Scientist: A lysine stands among the hydrophobic side chains of this site, on the FZ domain of chicken secreted frizzled-related protein 2.

The target sequence is: YKRSNCKPIPAPMLLCRGIEYQSMRLPNLLGHETVQEVLEQATTWIPLVQKQCHPDTRKFLCSLFAPVCIDDLDEIIQPCHSLCEEVKESCAPVMSAFGFPWPDMLDCSRFPKDNDLCIPL

The starting minibinder, 64 residues long, is: FEELYERLRRILRRAEPRSARSRRRVLEEAIELAEEYIERGELSEEEDDEIFRLLMRFIFYGNQ

Predicted complex (target, then binder):
Amino acid sequence: YKRSNCKPIPAPMLLCRGIEYQSMRLPNLLGHETVQEVLEQATTWIPLVQKQCHPDTRKFLCSLFAPVCIDDLDEIIQPCHSLCEEVKESCAPVMSAFGFPWPDMLDCSRFPKDNDLCIPL
Amino acid sequence: FEELYERLRRILRRAEPRSARSRRRVLEEAIELAEEYIERGELSEEEDDEIFRLLMRFIFYGNQ
């Protein structure tokens, strides 16, 4: 049998608290290969979630740092372009007001147009 | 609010600047405390902005 790339989402990963799945696939599309890297990088985004600029900000960010792990699926599940656009439209002005551009890693052109495999609004 | 803000600063000040683990742990503690107030709806928009600024300064500039 093949070795699973699924890891449990760590309890201290506050970004993904309340998310409907409990296992994540690594490496993610951001290039993080270990749970430690994911945990360190994800924590810096939680203040944006706390601003409540969009109800789906947590879902969007968590899907990038901790993609859902689905048995027998070779592809990484990404947020749909439309999910990214809605979150960016609402949250990028907040980041800009404090001097932070919307980063390239969250550029919505990276994400697929809505389809059966991406995460929609 | 002034009480929450000073508690947040005290928490963030405990971080060892050269330890990523220490910095992450104190950031998480500060985040959880702020969440309690956010969930209770006790913060004005201006107060939310001040907390966000404090946390972001810690993330990018440290507690010094």

How does it meet that lysine?

Colleague: Its third helix lies against target Lys51, Pro47, Phe98 and Phe100, while its second covers target Leu14 and the stretch from Leu39 to Gln50. Every structure and binding outcome here is a computational prediction, with nothing measured. Each candidate is compared with the parent, the best design so far.

Scientist: Binder Phe52 touches target Pro47, Lys51 and Phe98, and binder Leu55 touches that proline too. Would you expect F52Y/L55F to loosen the hold?

Colleague: No, it is predicted to tighten it, and this becomes the parent. Both positions keep their partners, and Tyr52 adds target Leu48. The larger aromatics may fill the space around the proline better, though neither earns the credit alone.

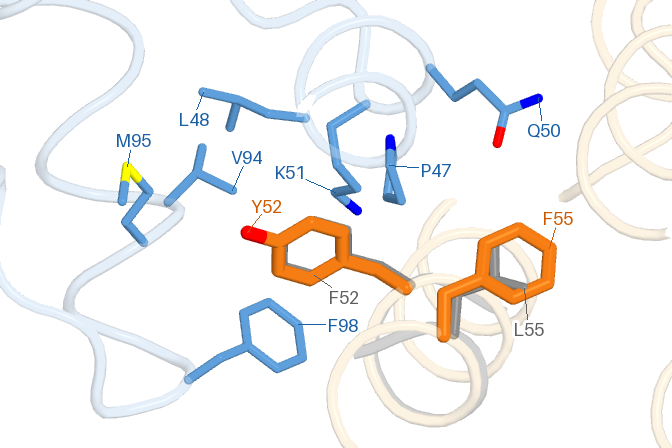
F52Y/L55F near target Pro47, Leu48, Lys51 and Phe98, with old side chains gray, new ones orange and target residues blue. The close-ups each come from a single predicted structure, whose polar contacts are dashed; only those that persist from model to model count as bonds in the text.

Scientist: On helix 2, Ile31 touches target Ile46 and Pro47, and both it and binder Glu35 hydrogen-bond to target Gln50. Is I31V/E35Q going to bind worse?

Colleague: No, about equally in the prediction, so the parent stays. Both replacements preserve those contacts, suggesting that the bond from position 35 needs no charge.

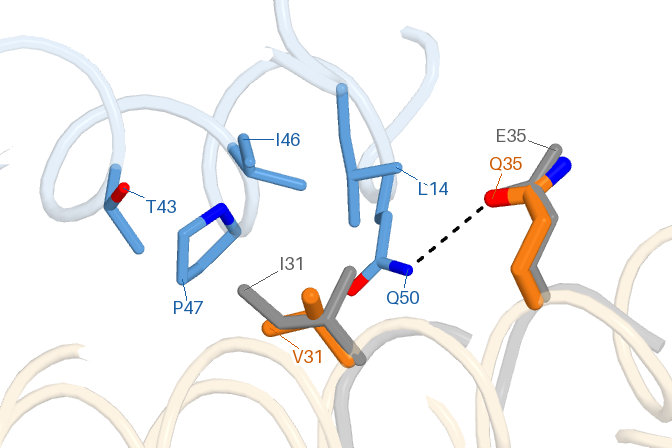
I31V/E35Q near target Ile46, Pro47 and Gln50.

Scientist: Binder Ile38 rests on target Gln50, and Tyr52 on target Pro47, Leu48, Lys51 and Phe98. Suppose I claim I38S/Y52Q binds better. Do you agree?

Colleague: I disagree; it is predicted to bind far worse, with no reliable placement on the target. Two polar replacements probably remove too much packing surface.

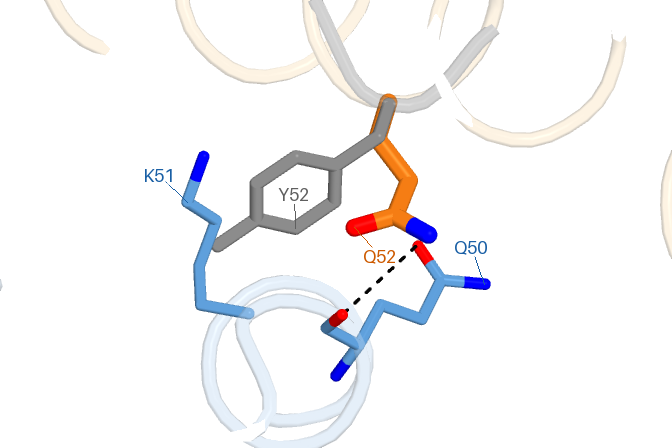
Y52Q near target Gln50 and Lys51, with the old binder laid onto the new pose.

Scientist: On helix 3, Asp48 grazes target Lys51, while Asp49 forms a salt bridge with it and touches target Phe98. Would D48W/D49Y loosen the hold?

Colleague: Yes, the predicted hold is far looser, and the pose is uncertain. Bulky aromatics may crowd the lysine while depriving it of acidic partners.

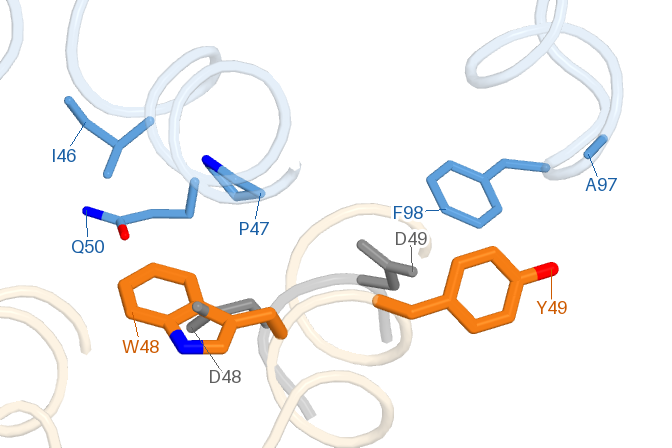
D48W/D49Y near target Pro47, Gln50 and Phe98, with the old binder superimposed on the new pose.

Scientist: E35Y/D49W replaces the binder's hydrogen-bonding partner for target Gln50 and its salt-bridge partner for target Lys51. Is it going to bind worse?

Colleague: Yes, far worse by prediction, with no trustworthy contacts to read. Losing Asp49 is a plausible cause shared with the previous candidate, but neither isolates it.

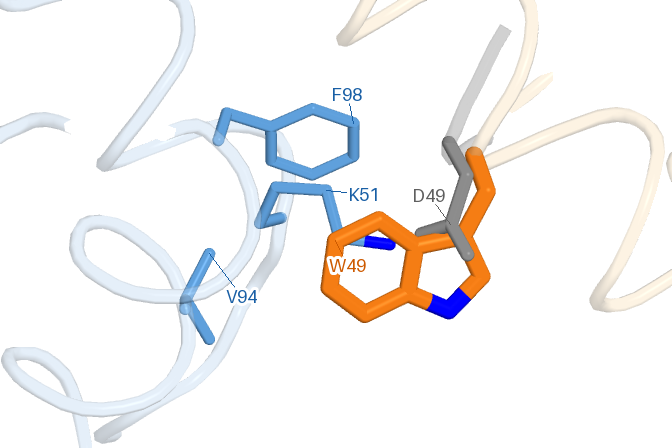
D49W near target Lys51, Val94 and Phe98.

Scientist: Binder Arg53 and Phe60 lie against target Phe98 and Phe100, respectively. My claim is that R53L/F60H beats the parent. Agree or disagree?

Colleague: Agree, though the predicted gain is slight. This is the new parent. Leu53 and His60 meet the same rings, so the contacts don't explain the gain; perhaps leucine suits that nonpolar surface better.

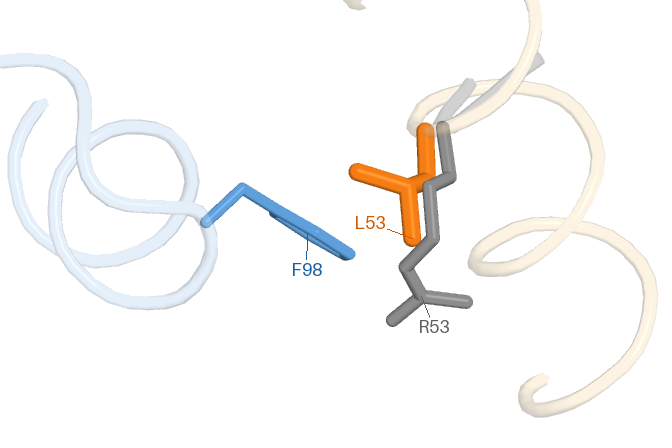
R53L beside target Phe98.

Scientist: Binder Glu28 touches target Leu14 and hydrogen-bonds to target Thr43, and Phe55 covers target Pro47. Would you expect E28L/F55I to weaken the grip?

Colleague: Yes, the modelled grip weakens. Leu28 touches both partners but cannot make the hydrogen bond. Ile55 still reaches the proline, though a branched chain may cover it less well than a flat ring.

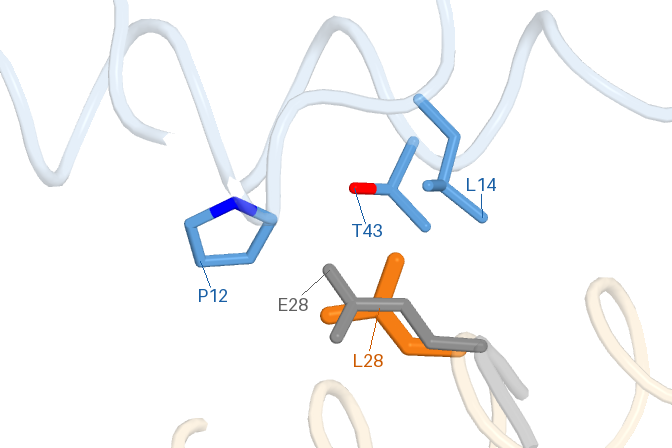
E28L near target Pro12, Leu14 and Thr43.

Scientist: Binder Ala34 only brushes target Gln50, and His60 leans on target Phe100. Will A34L/H60T bind worse?

Colleague: Yes, it is expected to bind far worse, and no dependable pose emerges. Leucine might crowd the glutamine, or threonine might be too short for the ring.

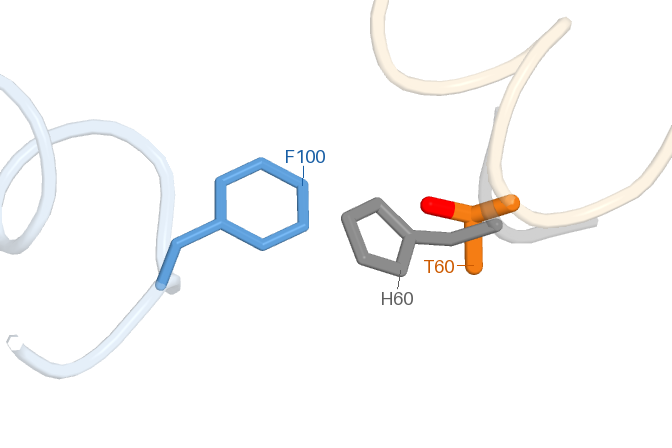
H60T beside target Phe100.

Scientist: E28R/H60V changes the binder's glutamate at target Leu14 and Thr43, and its histidine at target Phe100. Would you agree that it binds better?

Colleague: No, it is computed to bind worse. Arg28 lies on target Pro12 and Leu14 without the threonine bond, and Val60 keeps its partner. Binder Glu32 loses its salt bridge to target Arg17, so the added positive charge may disturb this patch.

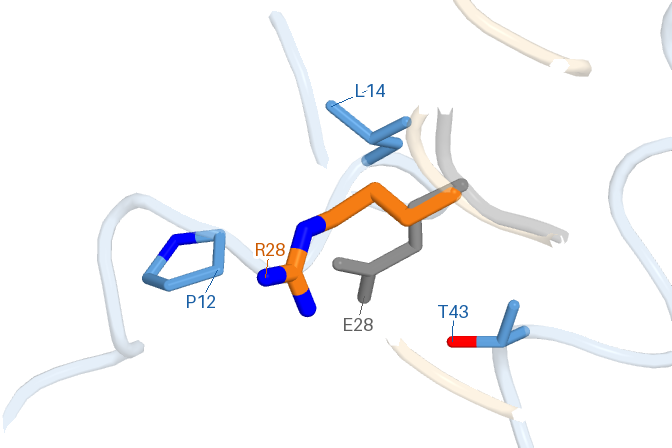
E28R near target Pro12, Leu14 and Thr43.

Scientist: Binder Ala20 and Glu45 skim target Glu40 and Lys51, respectively, while Glu35 bonds to target Gln50. Would A20R/E35H/E45D loosen the hold?

Colleague: Yes, it loosens in the prediction. Arg20 now rests against target Glu40, but His35 hardly reaches the glutamine and Asp45 has no lasting contact. The lost hydrogen bond may outweigh the new packing.

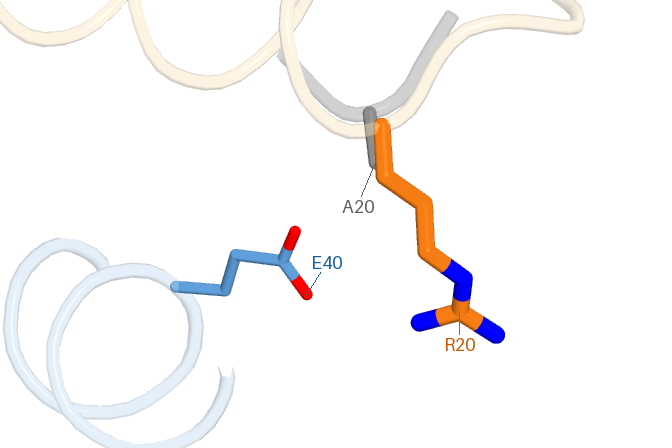
A20R beside target Glu40.

Scientist: Binder Arg24 spans target Leu39, Glu40 and Thr43. Ile31 meets target Ile46, Pro47 and Gln50, and binder Ala34 grazes that glutamine. Is R24M/I31T/A34Q going to bind worse?

Colleague: Yes, worse as modelled. Met24 keeps its partners, Thr31 touches target Leu14, Ile46 and Gln50, and Gln34 also meets Gln50. However, the hydrogen bonds from positions 31 and 35 to that glutamine vanish, which may be the cost.

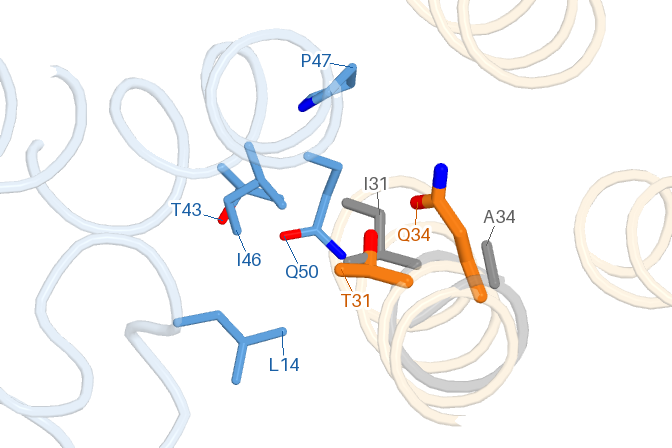
I31T/A34Q near target Leu14, Ile46 and Gln50.

Scientist: Binder Arg18, in a loop, has no stable target contact, while Ile31 and Tyr52 both touch target Pro47 and its neighbours. I claim R18G/I31V/Y52F binds better. Agree?

Colleague: I disagree; predicted binding is slightly worse. Val31 loses target Pro47 and Phe52 loses target Leu48, so trimming both may leave the packing a little thin.

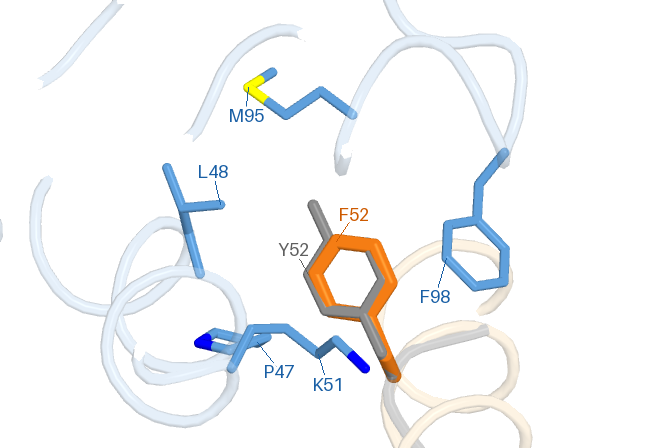
Y52F near target Pro47, Leu48, Lys51 and Phe98.

Scientist: Binder Met56 touches target Phe100, and Arg24 lies across target Leu39, Glu40 and Thr43. Would you expect R24N/M56Y to loosen the hold?

Colleague: Yes, greatly, according to the prediction, which settles on no convincing arrangement. Asparagine lacks arginine's reach, and a rigid tyrosine may not fit where flexible methionine does.

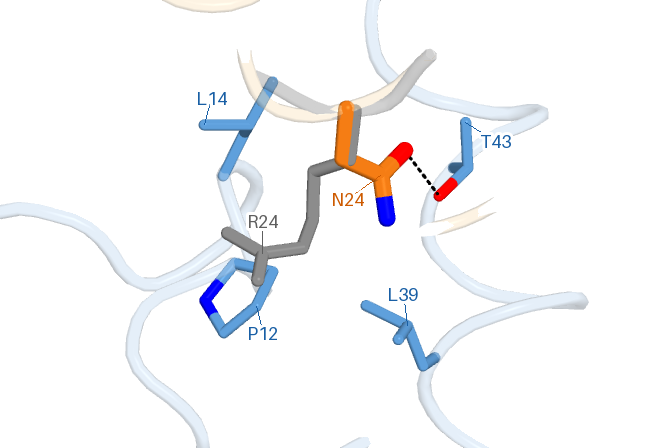
R24N near target Leu14, Leu39 and Thr43, with the old binder overlaid on the new pose.

Scientist: Binder Glu28 meets target Leu14 and Thr43, while Tyr52 and Leu53 share target Phe98. Will E28R/Y52F/L53R bind worse?

Colleague: Yes, far worse in the model. Phe52 adds target Val94 and Arg53 keeps target Phe98, but Arg28 only grazes target Thr43, and binder Arg24 leaves target Leu39 and Thr43. Both candidates with Arg28 show that retreat, hinting that it unsettles helix 2.

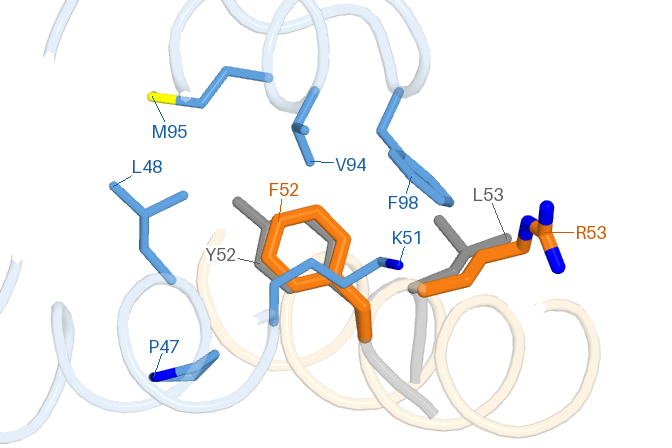
Y52F/L53R near target Lys51, Val94 and Phe98.

Scientist: Binder Glu35 bonds to target Gln50, Tyr52 reaches target Leu48 among others, and His60 meets target Phe100. Say E35Q/Y52F/H60Y is the better binder. Agree or disagree?

Colleague: Disagree; it is predicted to be worse. Gln35 and Tyr60 keep their partners, while Phe52 trades target Leu48 for Val94. Each candidate reverting to Phe52 falls behind, so the hydroxyl may matter, although other mutations always accompany it.

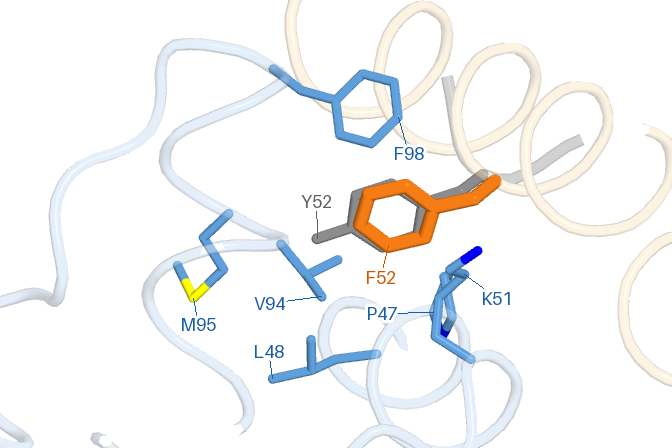
Y52F near target Pro47, Leu48, Val94 and Phe98.

Scientist: Binder Ile59 sits on target Thr44, next to the Leu39, Glu40 and Thr43 patch under binder Arg24. Would R24N/I59S loosen the hold?

Colleague: Yes, the computed hold is looser. Ser59 still touches its threonine, but Asn24 retains only target Glu40. The shorter side chains probably cover less of the target helix.

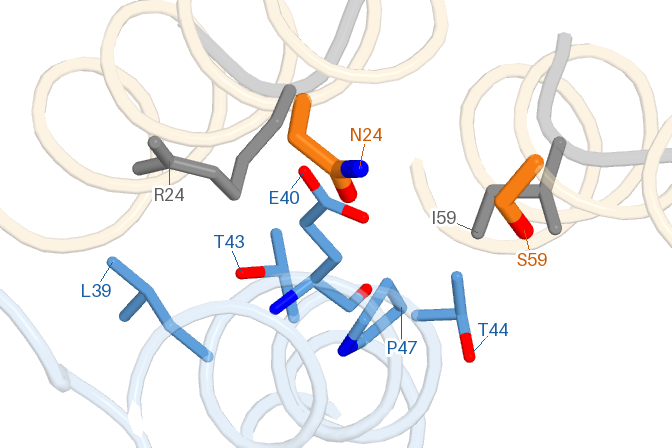
R24N/I59S near target Leu39, Glu40, Thr43 and Thr44.

Scientist: E28L/L53M alters the binder's glutamate at target Leu14 and Thr43, and its leucine at target Phe98. Is it going to bind worse?

Colleague: No, about equally by prediction, and the parent stays. Leu28 and Met53 touch the same partners, and new salt bridges to target Glu40 and Arg17 may offset lost contacts. Since Leu28 is tolerated here, F55I looks the likelier culprit in E28L/F55I.

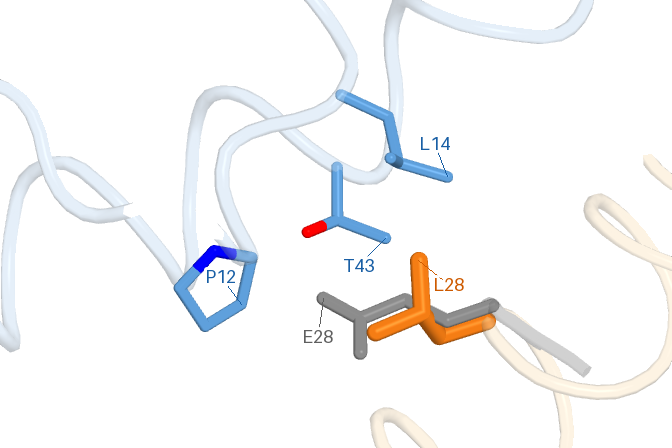
E28L near target Pro12, Leu14 and Thr43.

Scientist: Binder Asp49 pairs with target Lys51 and touches target Phe98, while His60 meets target Phe100. I propose that D49Y/H60M binds better. Do you agree?

Colleague: No, it is expected to bind far worse, with no credible pose. Every candidate replacing Asp49 ends this way, which suggests that its charge or small size matters.

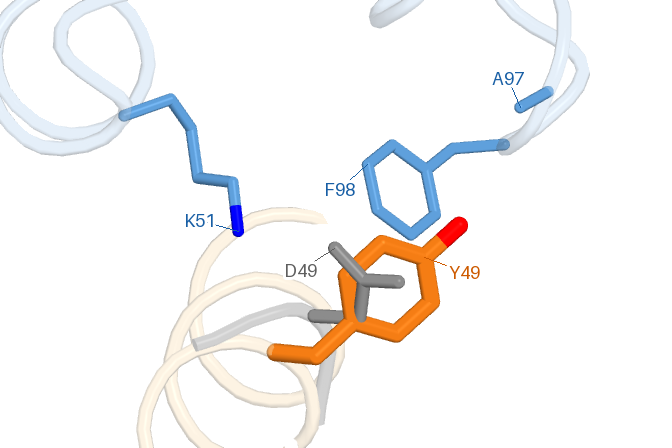
D49Y near target Lys51, Ala97 and Phe98.

Scientist: Binder Ile31 meets target Ile46, Pro47 and Gln50, binder Glu35 bonds to that glutamine, and binder Ile51 makes no consistent target contact. Would you expect I31V/E35Q/I51V to loosen the hold?

Colleague: No, it is predicted to tighten it, making this the parent. Val31 and Gln35 preserve the contacts and Val51 stays off the target, so the interface offers no clear explanation. I31V/E35Q was neutral earlier, hinting that Val51 adjusts the binder's internal packing, but that comparison used a parent without R53L/F60H.

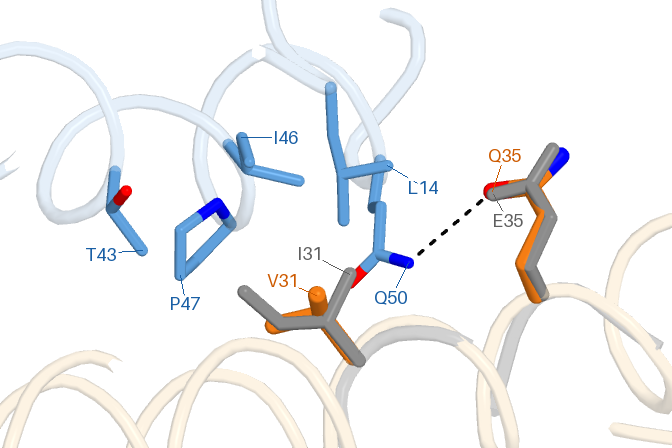
I31V/E35Q near target Ile46, Pro47 and Gln50.

Scientist: Which design comes out best overall?

Colleague: That one, carrying I31V/E35Q/I51V/F52Y/R53L/L55F/F60H. It is predicted to bind far better than the start, with moderate confidence in its interface.

Its sequence is: FEELYERLRRILRRAEPRSARSRRRVLEEAVELAQEYIERGELSEEEDDEVYLLFMRFIHYGNQ

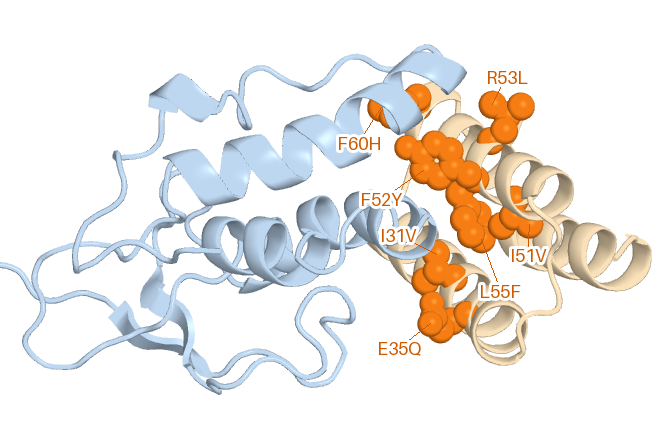
The whole final complex, with the target pale blue, the binder pale orange and side chains that differ from the start as orange spheres.

Scientist: So what does this target want from a binder?

Colleague: On helix 3, the predictions favor a small acid, Asp49, facing target Lys51, with binder Asp48 also pairing with it. They favor the aromatics Tyr52 and Phe55 around target Pro47, a nonpolar chain such as Leu53 on target Phe98, Met56 and His60 on target Phe100, and Ile59 on target Thr44. On helix 2, they favor a long side chain at 24, a branched hydrophobe at 31, and glutamate or glutamine at 35 to hydrogen-bond with target Gln50, beside the packing from binder Ile38.

They argue against aromatics at binder position 49, arginine at 28, and smaller polar replacements at packing positions such as 24, 38 and 52. Because the mutations come in groups, each of these preferences remains an inference.